The target is a transcriptional regulator of the ArsR family from Desulfovibrio vulgaris, and the binder is a 119-residue nanobody.

Target sequence, possibly one domain of the protein: MDTTTQHIEKQAQLFKALGHPSRLRMVHFLKGGARCVCELQELIGSDMSTVSRHLSVLKNAKIVKDEKKGTNVYYSLALPCLSAFLECTYDTPFRRKCCVESMGIANGNQEVEG

Starting nanobody: EVQLVESGGGLVQPGGSLRLSCAASGFDFEYYHMSWVRQAPGKGLEWVSYISFSGKTTNYADSVKGRFTISRDNSKNTLYLQMNSLRAEDTASYYCARISSYDRKITVWGQGTLVTVSS

Structure prediction before any mutation:
């Protein structure tokens, strides 16, 4: 099997795991550190079986990892660089600044009279 | 930089009311549990109240239950403490505190605001 094809398949699985509003919300929440399942349930407002299914999807894609501490299970990000990437996808002043800086080379001199 | 800035303290008579505010900056306020703690003159720190990151869960120390109400406005990055039926023993510096979920420790706290309850 082609190594490039294997990498593309793994990337696709990563994006499929992120392609749900609840899972994206969980990933952003986990930027603040490890959280228990109860906090993740409070965040998305779904029943525990739905929360557990979302966490399994993220864990299987290696986006999150879990740790038992006492009687609780805590989840944290396994890909810390992911948060910076997701922030660049926001439609915010930060996103526009990031995109403008990337495109500054292409524009050369000021064509902002639009 | 992470900051918590308390305000709203002052001198009030017994039975009176005050509303404390805590302005948060430099972090995603909506993702953190918050507490109020207080320190009476010459005493140690006393936990007063807790609110979960979403505001859905609140808890109070027995000494303030029924008189104080914690709330938050995540759109304004602000934590509140409504203090009613104030008593002399409520005299203290009140501190806004950010709580770590994992170990339940105070990770950030402000400079405090003084509340004095006196005739």
């Amino acid at each position: 099997m082609d190594t490039t094809t294997q990498h593309i398949e793994k990337q696709a699985q990563l994006f499929k795991a992120l392609g749900h509003p609840s899972r994206l919300r969980m990933v952003h929440f986990l930027k603040g550190g490890a959280r228990c399942v109860c906090e993740l349930q409070e965040l998305i407002g779904s029943d525990m079986s739905t929360v557990s299914r979302h966490l399994s999807v993220l864990k299987n894609a290696k986006i999150v990892k879990d740790e038992k501490k006492g009687t609780n299970v805590y989840y944290s990000l396994a890909l810390p660089c992911l948060s910076a990437f997701l922030e660049c996808t926001y439609d915010t002043p930060f996103r526009r600044k990031c995109c403008v800086e990337s495109m500054g080379i292409a524009n050369g001199n000021q064509e902002v009279e639009g | 930089e992470v900051q918590l800035v308390e305000s709203g303290g002052g001198l009030v008579q017994p039975g009176g009311s005050l509303r404390l505010s805590c302005a948060a900056s430099g972090f995603d306020f909506e993702y953190y549990h918050m507490s109020w703690v207080r320190q009476a003159p010459g005493k140690g720190l006393e936990w007063v109240s807790y609110i979960s990151f979403s505001g859905k869960t609140t808890n109070y120390a027995d000494s303030v239950k029924g008189r104080f109400t914690i709330s938050r406005d995540n759109s304004k990055n602000t934590l509140y403490l409504q203090m009613n039926s104030l008593r002399a023993e409520d005299t203290a510096s009140y501190y806004c505190a950010r709580i770590s979920s994992y170990d339940r420790k105070i990770t950030v706290w402000g400079q405090g605001t003084l509340v004095t309850v006196s005739s």

The site spans the target's helical residues H28, F29, G32, E39, E42 and L43, loop residues A34 and R35, and strand residues E67, K69 and Y74. Numbering runs sequentially along each chain and follows no antibody scheme.

Nothing here is measured: all structures and binding effects are computational predictions. Each mutant is built on and compared with the best design so far, called the template. Substitutions always refer to the nanobody.

## Mutant 1: F53→L

Here's what F53→L does to this binder: it lowers predicted affinity. In CDR2, F53 lies against the target's F29, E39, E42 and L43, whereas leucine reaches only F29 and E42. The binder's Y31 picks up L43, but its K56 loses E42. A smaller, branched side chain probably covers this surface less well than a flat ring. The template stays.

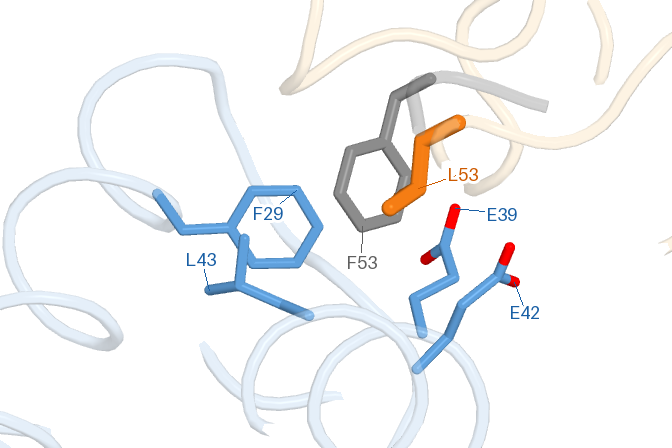
F53→L beside target F29, E39, E42 and L43, with the old side chain in gray, the new one in orange and target residues in blue. These views use one predicted model apiece and draw its polar contacts as dashes; the text goes by what most predictions agree on, which may be fewer bonds.

## Mutant 2: S54→L/S101→T

With S54→L/S101→T, modelled binding worsens sharply. In the template, S54 in CDR2 hydrogen-bonds to the target's E42, and S101 in CDR3 to its E39. Leucine cannot make such a bond, while threonine keeps a hydroxyl but adds bulk. The mutant cannot be placed reliably on the target, and the two effects cannot be separated. Neither substitution is kept.

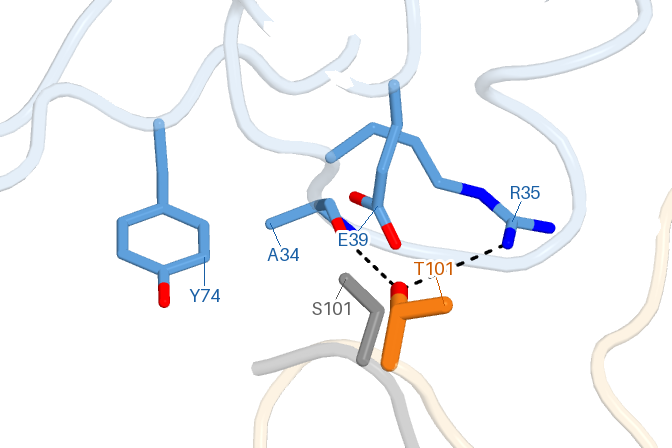
S101→T with target A34, R35, E39 and Y74.

## Mutant 3: Y31→M

The short version for Y31→M: worse predicted binding. This CDR1 position keeps its backbone hydrogen bond to the target's R35, but the side chain trades contact with target F29 for H28. Flexible methionine may be a poor replacement for the contact between two aromatic rings. Y31 remains.

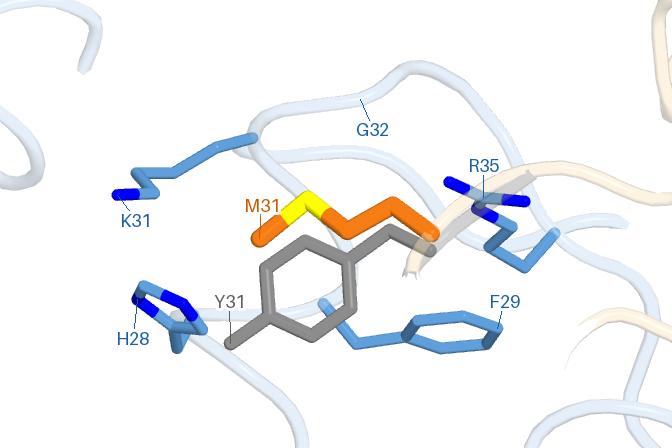
Y31→M with target H28, F29, K31, G32 and R35.

## Mutant 4: S52→D/F53→Y/Y102→L

S52→D/F53→Y/Y102→L lowers predicted affinity by a wide margin, and no dependable binding pose emerges. Aspartate puts a negative charge where S52 hydrogen-bonds to the target's acidic E42, and position 53 gains a hydroxyl. In CDR3, leucine replaces a tyrosine that touches target A34, E67, K69 and Y74 and hydrogen-bonds to E67. Any of these could contribute, and the template is unchanged.

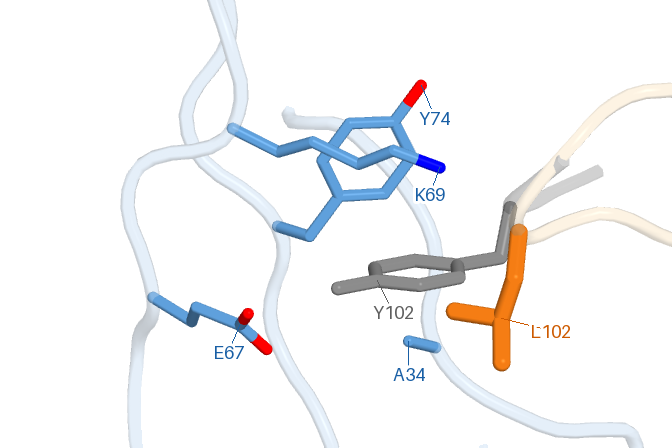
Y102→L with target A34, E67, K69 and Y74, the mutant laid onto the template's pose.

## Mutant 5: F53→Y

For F53→Y alone, computed binding becomes far worse. The only addition is a hydroxyl, yet the model no longer settles on a pose. The ring's seat among target F29, E39, E42 and L43 may lack room for it, or bury it without a suitable partner. This substitution could by itself account for the previous result. F53 is retained.

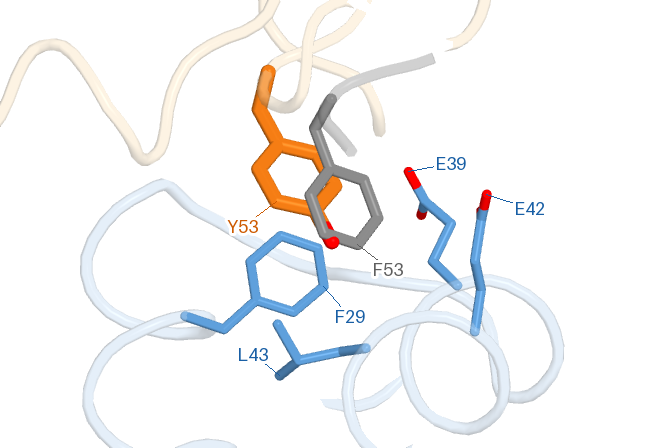
F53→Y with target F29, E39, E42 and L43.

## Mutant 6: Y102→D

The verdict on Y102→D: binding is predicted to weaken. Aspartate makes no lasting contact where tyrosine spans target A34, E67, K69 and Y74, presumably because it is short and shares the charge of E67. The binder's F53 also loses target E39. A new salt bridge from binder D28 to target K31 does not make up the difference, so the template stands.

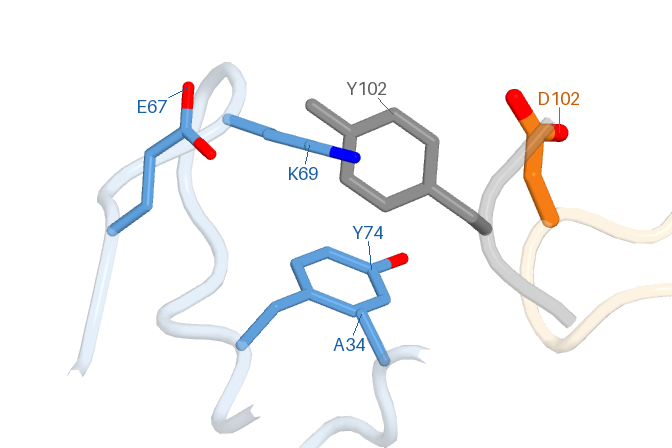
Y102→D with target A34, E67, K69 and Y74.

## Mutant 7: K56→Y/Y102→V

K56→Y/Y102→V reduces this binder's predicted affinity. In CDR2, K56 rests against the target's E42, which tyrosine only grazes. Valine at 102 still meets target A34 and K69, but loses Y74 and the hydrogen bonds to E67 and K69. Both positions give up contact, so neither can be singled out, and both revert.

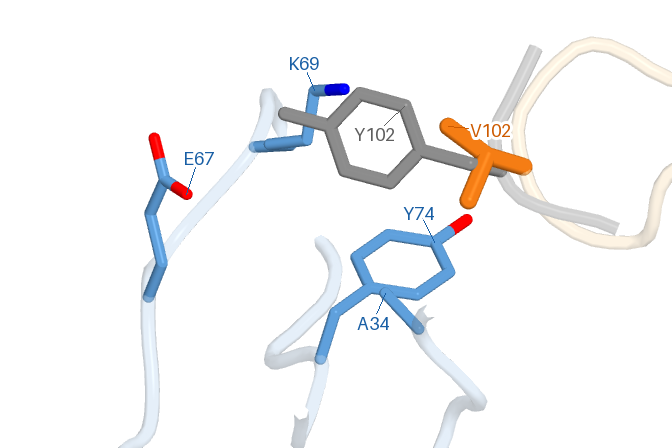
Y102→V with target A34, E67, K69 and Y74.

## Mutant 8: D28→S/F53→P/K56→R

With D28→S/F53→P/K56→R, predicted binding deteriorates greatly and the pose becomes uncertain. The binder's D28, in CDR1, has no steady partner in the template, and arginine preserves the positive charge near target E42. Proline removes the ring at 53 and constrains the CDR2 backbone, making it the likeliest cause, though it is not isolated. The mutant is set aside.

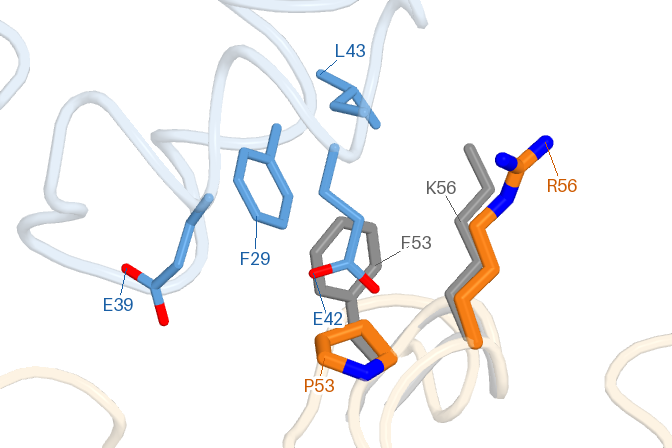
F53→P and K56→R with target F29, E39, E42 and L43, the mutant laid onto the template's pose.

## Mutant 9: S52→H

In short, for S52→H: binding is expected to worsen. Histidine keeps the hydrogen bond to target E42 and also leans against it. However, binder S54 loses its hold on E42, and binder H33 no longer nestles against E39, suggesting that the ring crowds its neighbors. New contacts from binder D28 and Y32 to target K31 and G32, respectively, do not compensate. The template keeps serine.

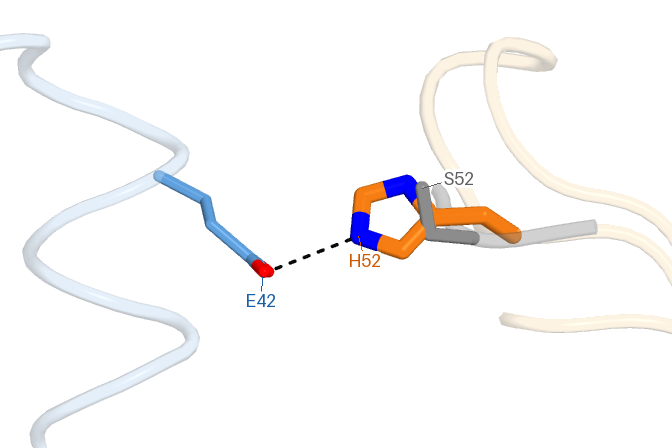
S52→H with target E42.

## Mutant 10: Y31→Q/G55→P/Y102→F

Here's what Y31→Q/G55→P/Y102→F does: it cuts predicted affinity steeply, leaving no trustworthy pose. Glutamine removes the ring that meets target F29, and phenylalanine lacks the hydroxyl available to bond with target E67. G55 only brushes target E42, but proline there could distort the CDR2 turn. Their shares in the loss are unknown, and none is carried forward.

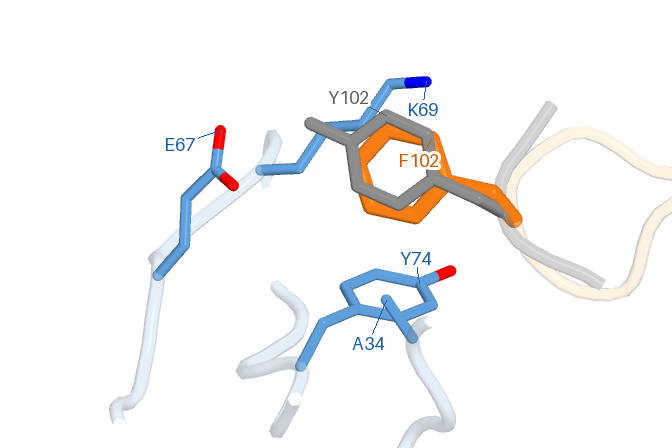
Y102→F with target A34, E67, K69 and Y74.

## Mutant 11: T57→A

Under T57→A, modelled binding holds about level. Neither threonine nor alanine at this CDR2 position makes a stable contact with the target, which fits the lack of effect. With no clear gain, the template keeps T57.

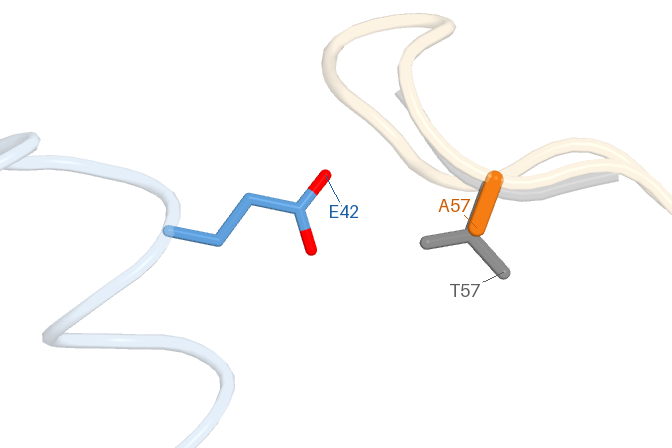
T57→A with target E42.

## Mutant 12: S52→N

The short version for S52→N: better predicted binding. Asparagine maintains the hydrogen bond to target E42, and the binder's Y32 in CDR1 comes to rest on target G32. That contact also appears with histidine at 52, so it is not a sufficient explanation. The smaller amide plausibly serves E42 without disturbing neighboring contacts as much. This mutant becomes the template.

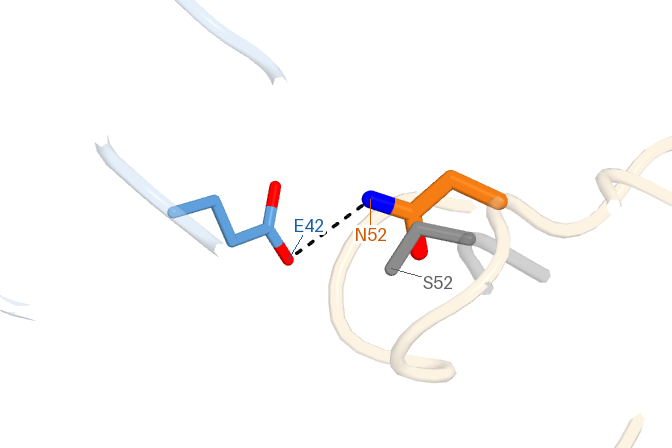
S52→N with target E42.

## Mutant 13: Y32→F/R104→K

Y32→F/R104→K raises predicted affinity. Phenylalanine sits against target G32 just as tyrosine does, and a glycine's exposed backbone can suit a flat ring. Position 104 in CDR3 has no persistent target contact with either side chain. The contacts do not explain the gain or show which substitution supplies it. Both enter the template.

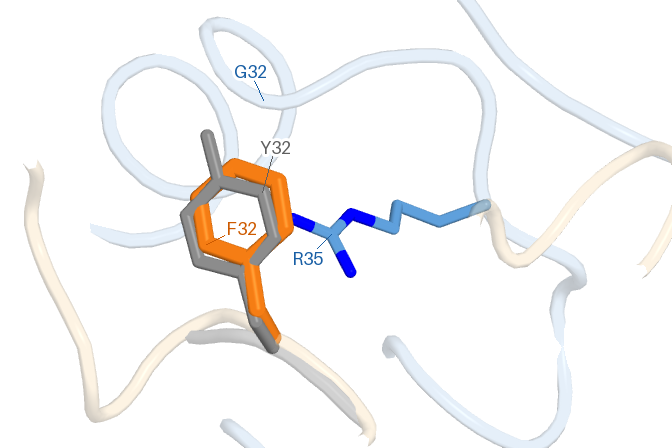
Y32→F with target G32 and R35.

## Mutant 14: Y31→D/K56→N

With Y31→D/K56→N, computed binding stays about the same. In this template, Y31 touches target H28 as well as F29. Aspartate gives up H28, keeps F29 and the backbone bond to R35, and forms a salt bridge with target R25. Asparagine at 56 hydrogen-bonds to target E42. The new polar contacts may offset what is lost, but the template is not replaced.

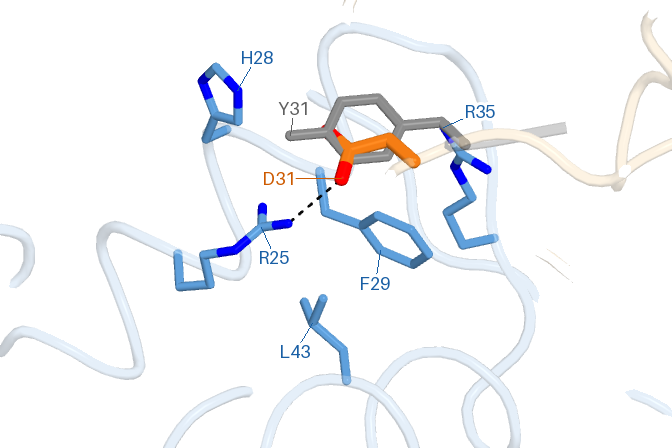
Y31→D with target R25, H28, F29, R35 and L43.

## Mutant 15: Y31→H/F53→I

The summary for Y31→H/F53→I: binding is expected to be much worse. Histidine preserves the contacts of Y31 with target H28, F29 and R35. Isoleucine at 53 retains only F29, losing target E39, E42 and L43. That points to position 53, in line with the leucine result, although histidine is not tested alone. Both substitutions are dropped.

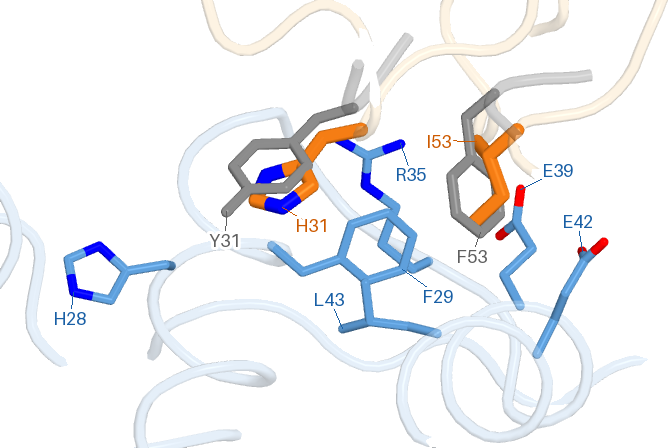
Y31→H and F53→I with target H28, F29, R35, E39, E42 and L43.

## Mutant 16: Y31→T/S101→T/Y102→N

Y31→T/S101→T/Y102→N greatly lowers predicted affinity. Threonine at 31 loses target H28. Threonine at 101 leaves target E39 to bond with the backbone of G32 and touch R35. Asparagine at 102 bonds to the backbone of target A34 but abandons E67, K69 and Y74. Binder H33 also loosens against E39, while binder D28 gains a salt bridge to target K31. The new bonds seem a poor exchange for the original CDR3 contacts, and the template stays.

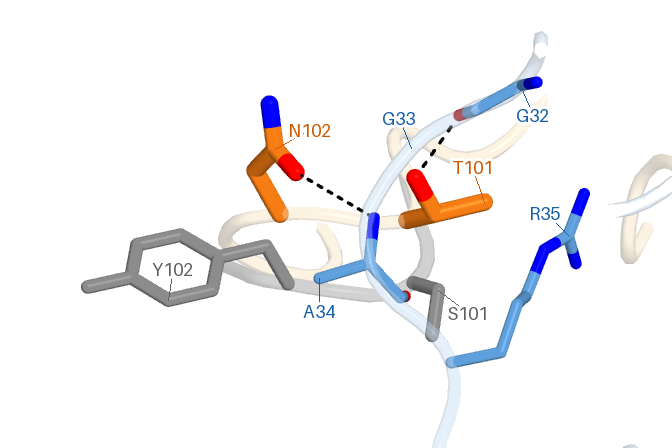
Y102→N and S101→T with target G32, G33, A34 and R35, the template laid onto the mutant's pose.

## Mutant 17: S54→T/K56→R/S100→D

With S54→T/K56→R/S100→D, modelled binding improves. Threonine keeps the hydrogen bond to target E42 and adds close contact with it. Arginine turns the simple contact of K56 into a salt bridge with the same glutamate. Position 100 in CDR3 has no regular target partner before or after. A firmer hold on E42 is a reasonable explanation, though no substitution is isolated. All three join the template.

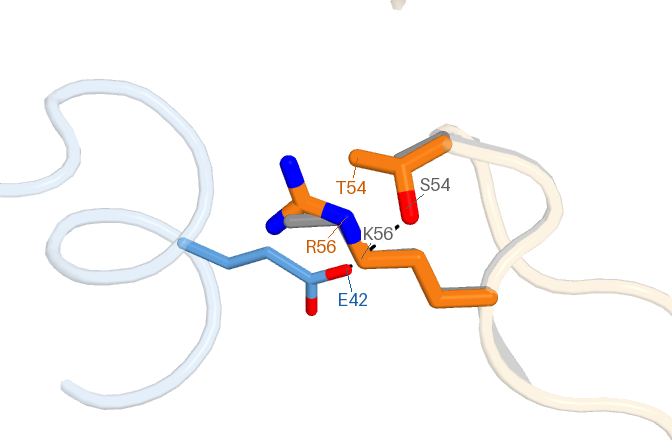
S54→T and K56→R with target E42.

## Mutant 18: Y102→G

The short version for Y102→G: far worse predicted binding. Glycine only skims target A34, and the contacts with E67, K69 and Y74 disappear. The neighboring binder S101 also loses the hydrogen bonds it makes in this template to target R35 and E39. Removing the ring and freeing the backbone probably unsettles this stretch of CDR3. Y102 stays.

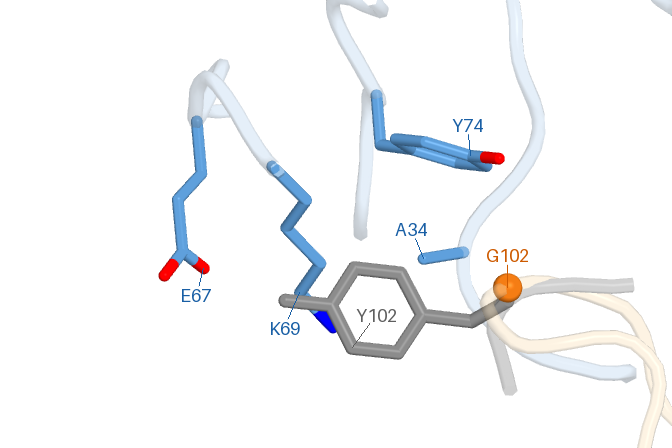
Y102→G with target A34, E67, K69 and Y74.

## The resulting design

The best design is mutant 17, which carries Y32→F/S52→N/S54→T/K56→R/S100→D/R104→K relative to the start. Its predicted binding is far better than the starting nanobody's, and its interface is modelled with confidence.

Final sequence: EVQLVESGGGLVQPGGSLRLSCAASGFDFEYFHMSWVRQAPGKGLEWVSYINFTGRTTNYADSVKGRFTISRDNSKNTLYLQMNSLRAEDTASYYCARIDSYDKKITVWGQGTLVTVSS

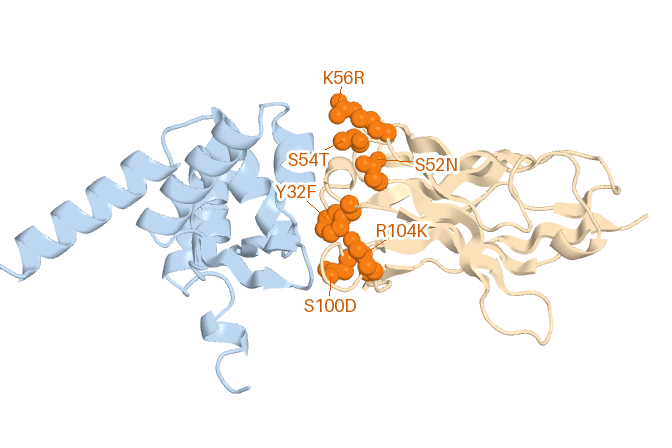
The whole final complex, with the target in pale blue, the binder in pale orange and the side chains that differ from the start as orange spheres.

## What this target wants

The predictions favor two aromatic anchors on the binder. Phenylalanine at 53 covers target F29, E39, E42 and L43, and neither leucine nor tyrosine replaces it. Tyrosine at 102 spans target A34, E67, K69 and Y74, and every mutant that changes it fares worse.

Around target E42, the models prefer compact hydrogen-bond donors and a positive charge: binder N52, T54 and R56, with only N52 supported by a single substitution. Binder H33 and S101 supply hydrogen bonds to target E39, and S101 also bonds to R35.

In CDR1, the favored design lays F32 against target G32 and Y31 against target H28, F29 and L43. Position 31 has some latitude, since aspartate reaching target R25 holds predicted binding when paired with N56. Binder positions 57, 100 and 104 make no steady contact.

The predictions argue against shrinking either anchor, adding a hydroxyl at 53, or placing histidine at 52 or methionine at 31. Proline in CDR2 and threonine at 101 also warrant caution, although they appear only alongside other substitutions.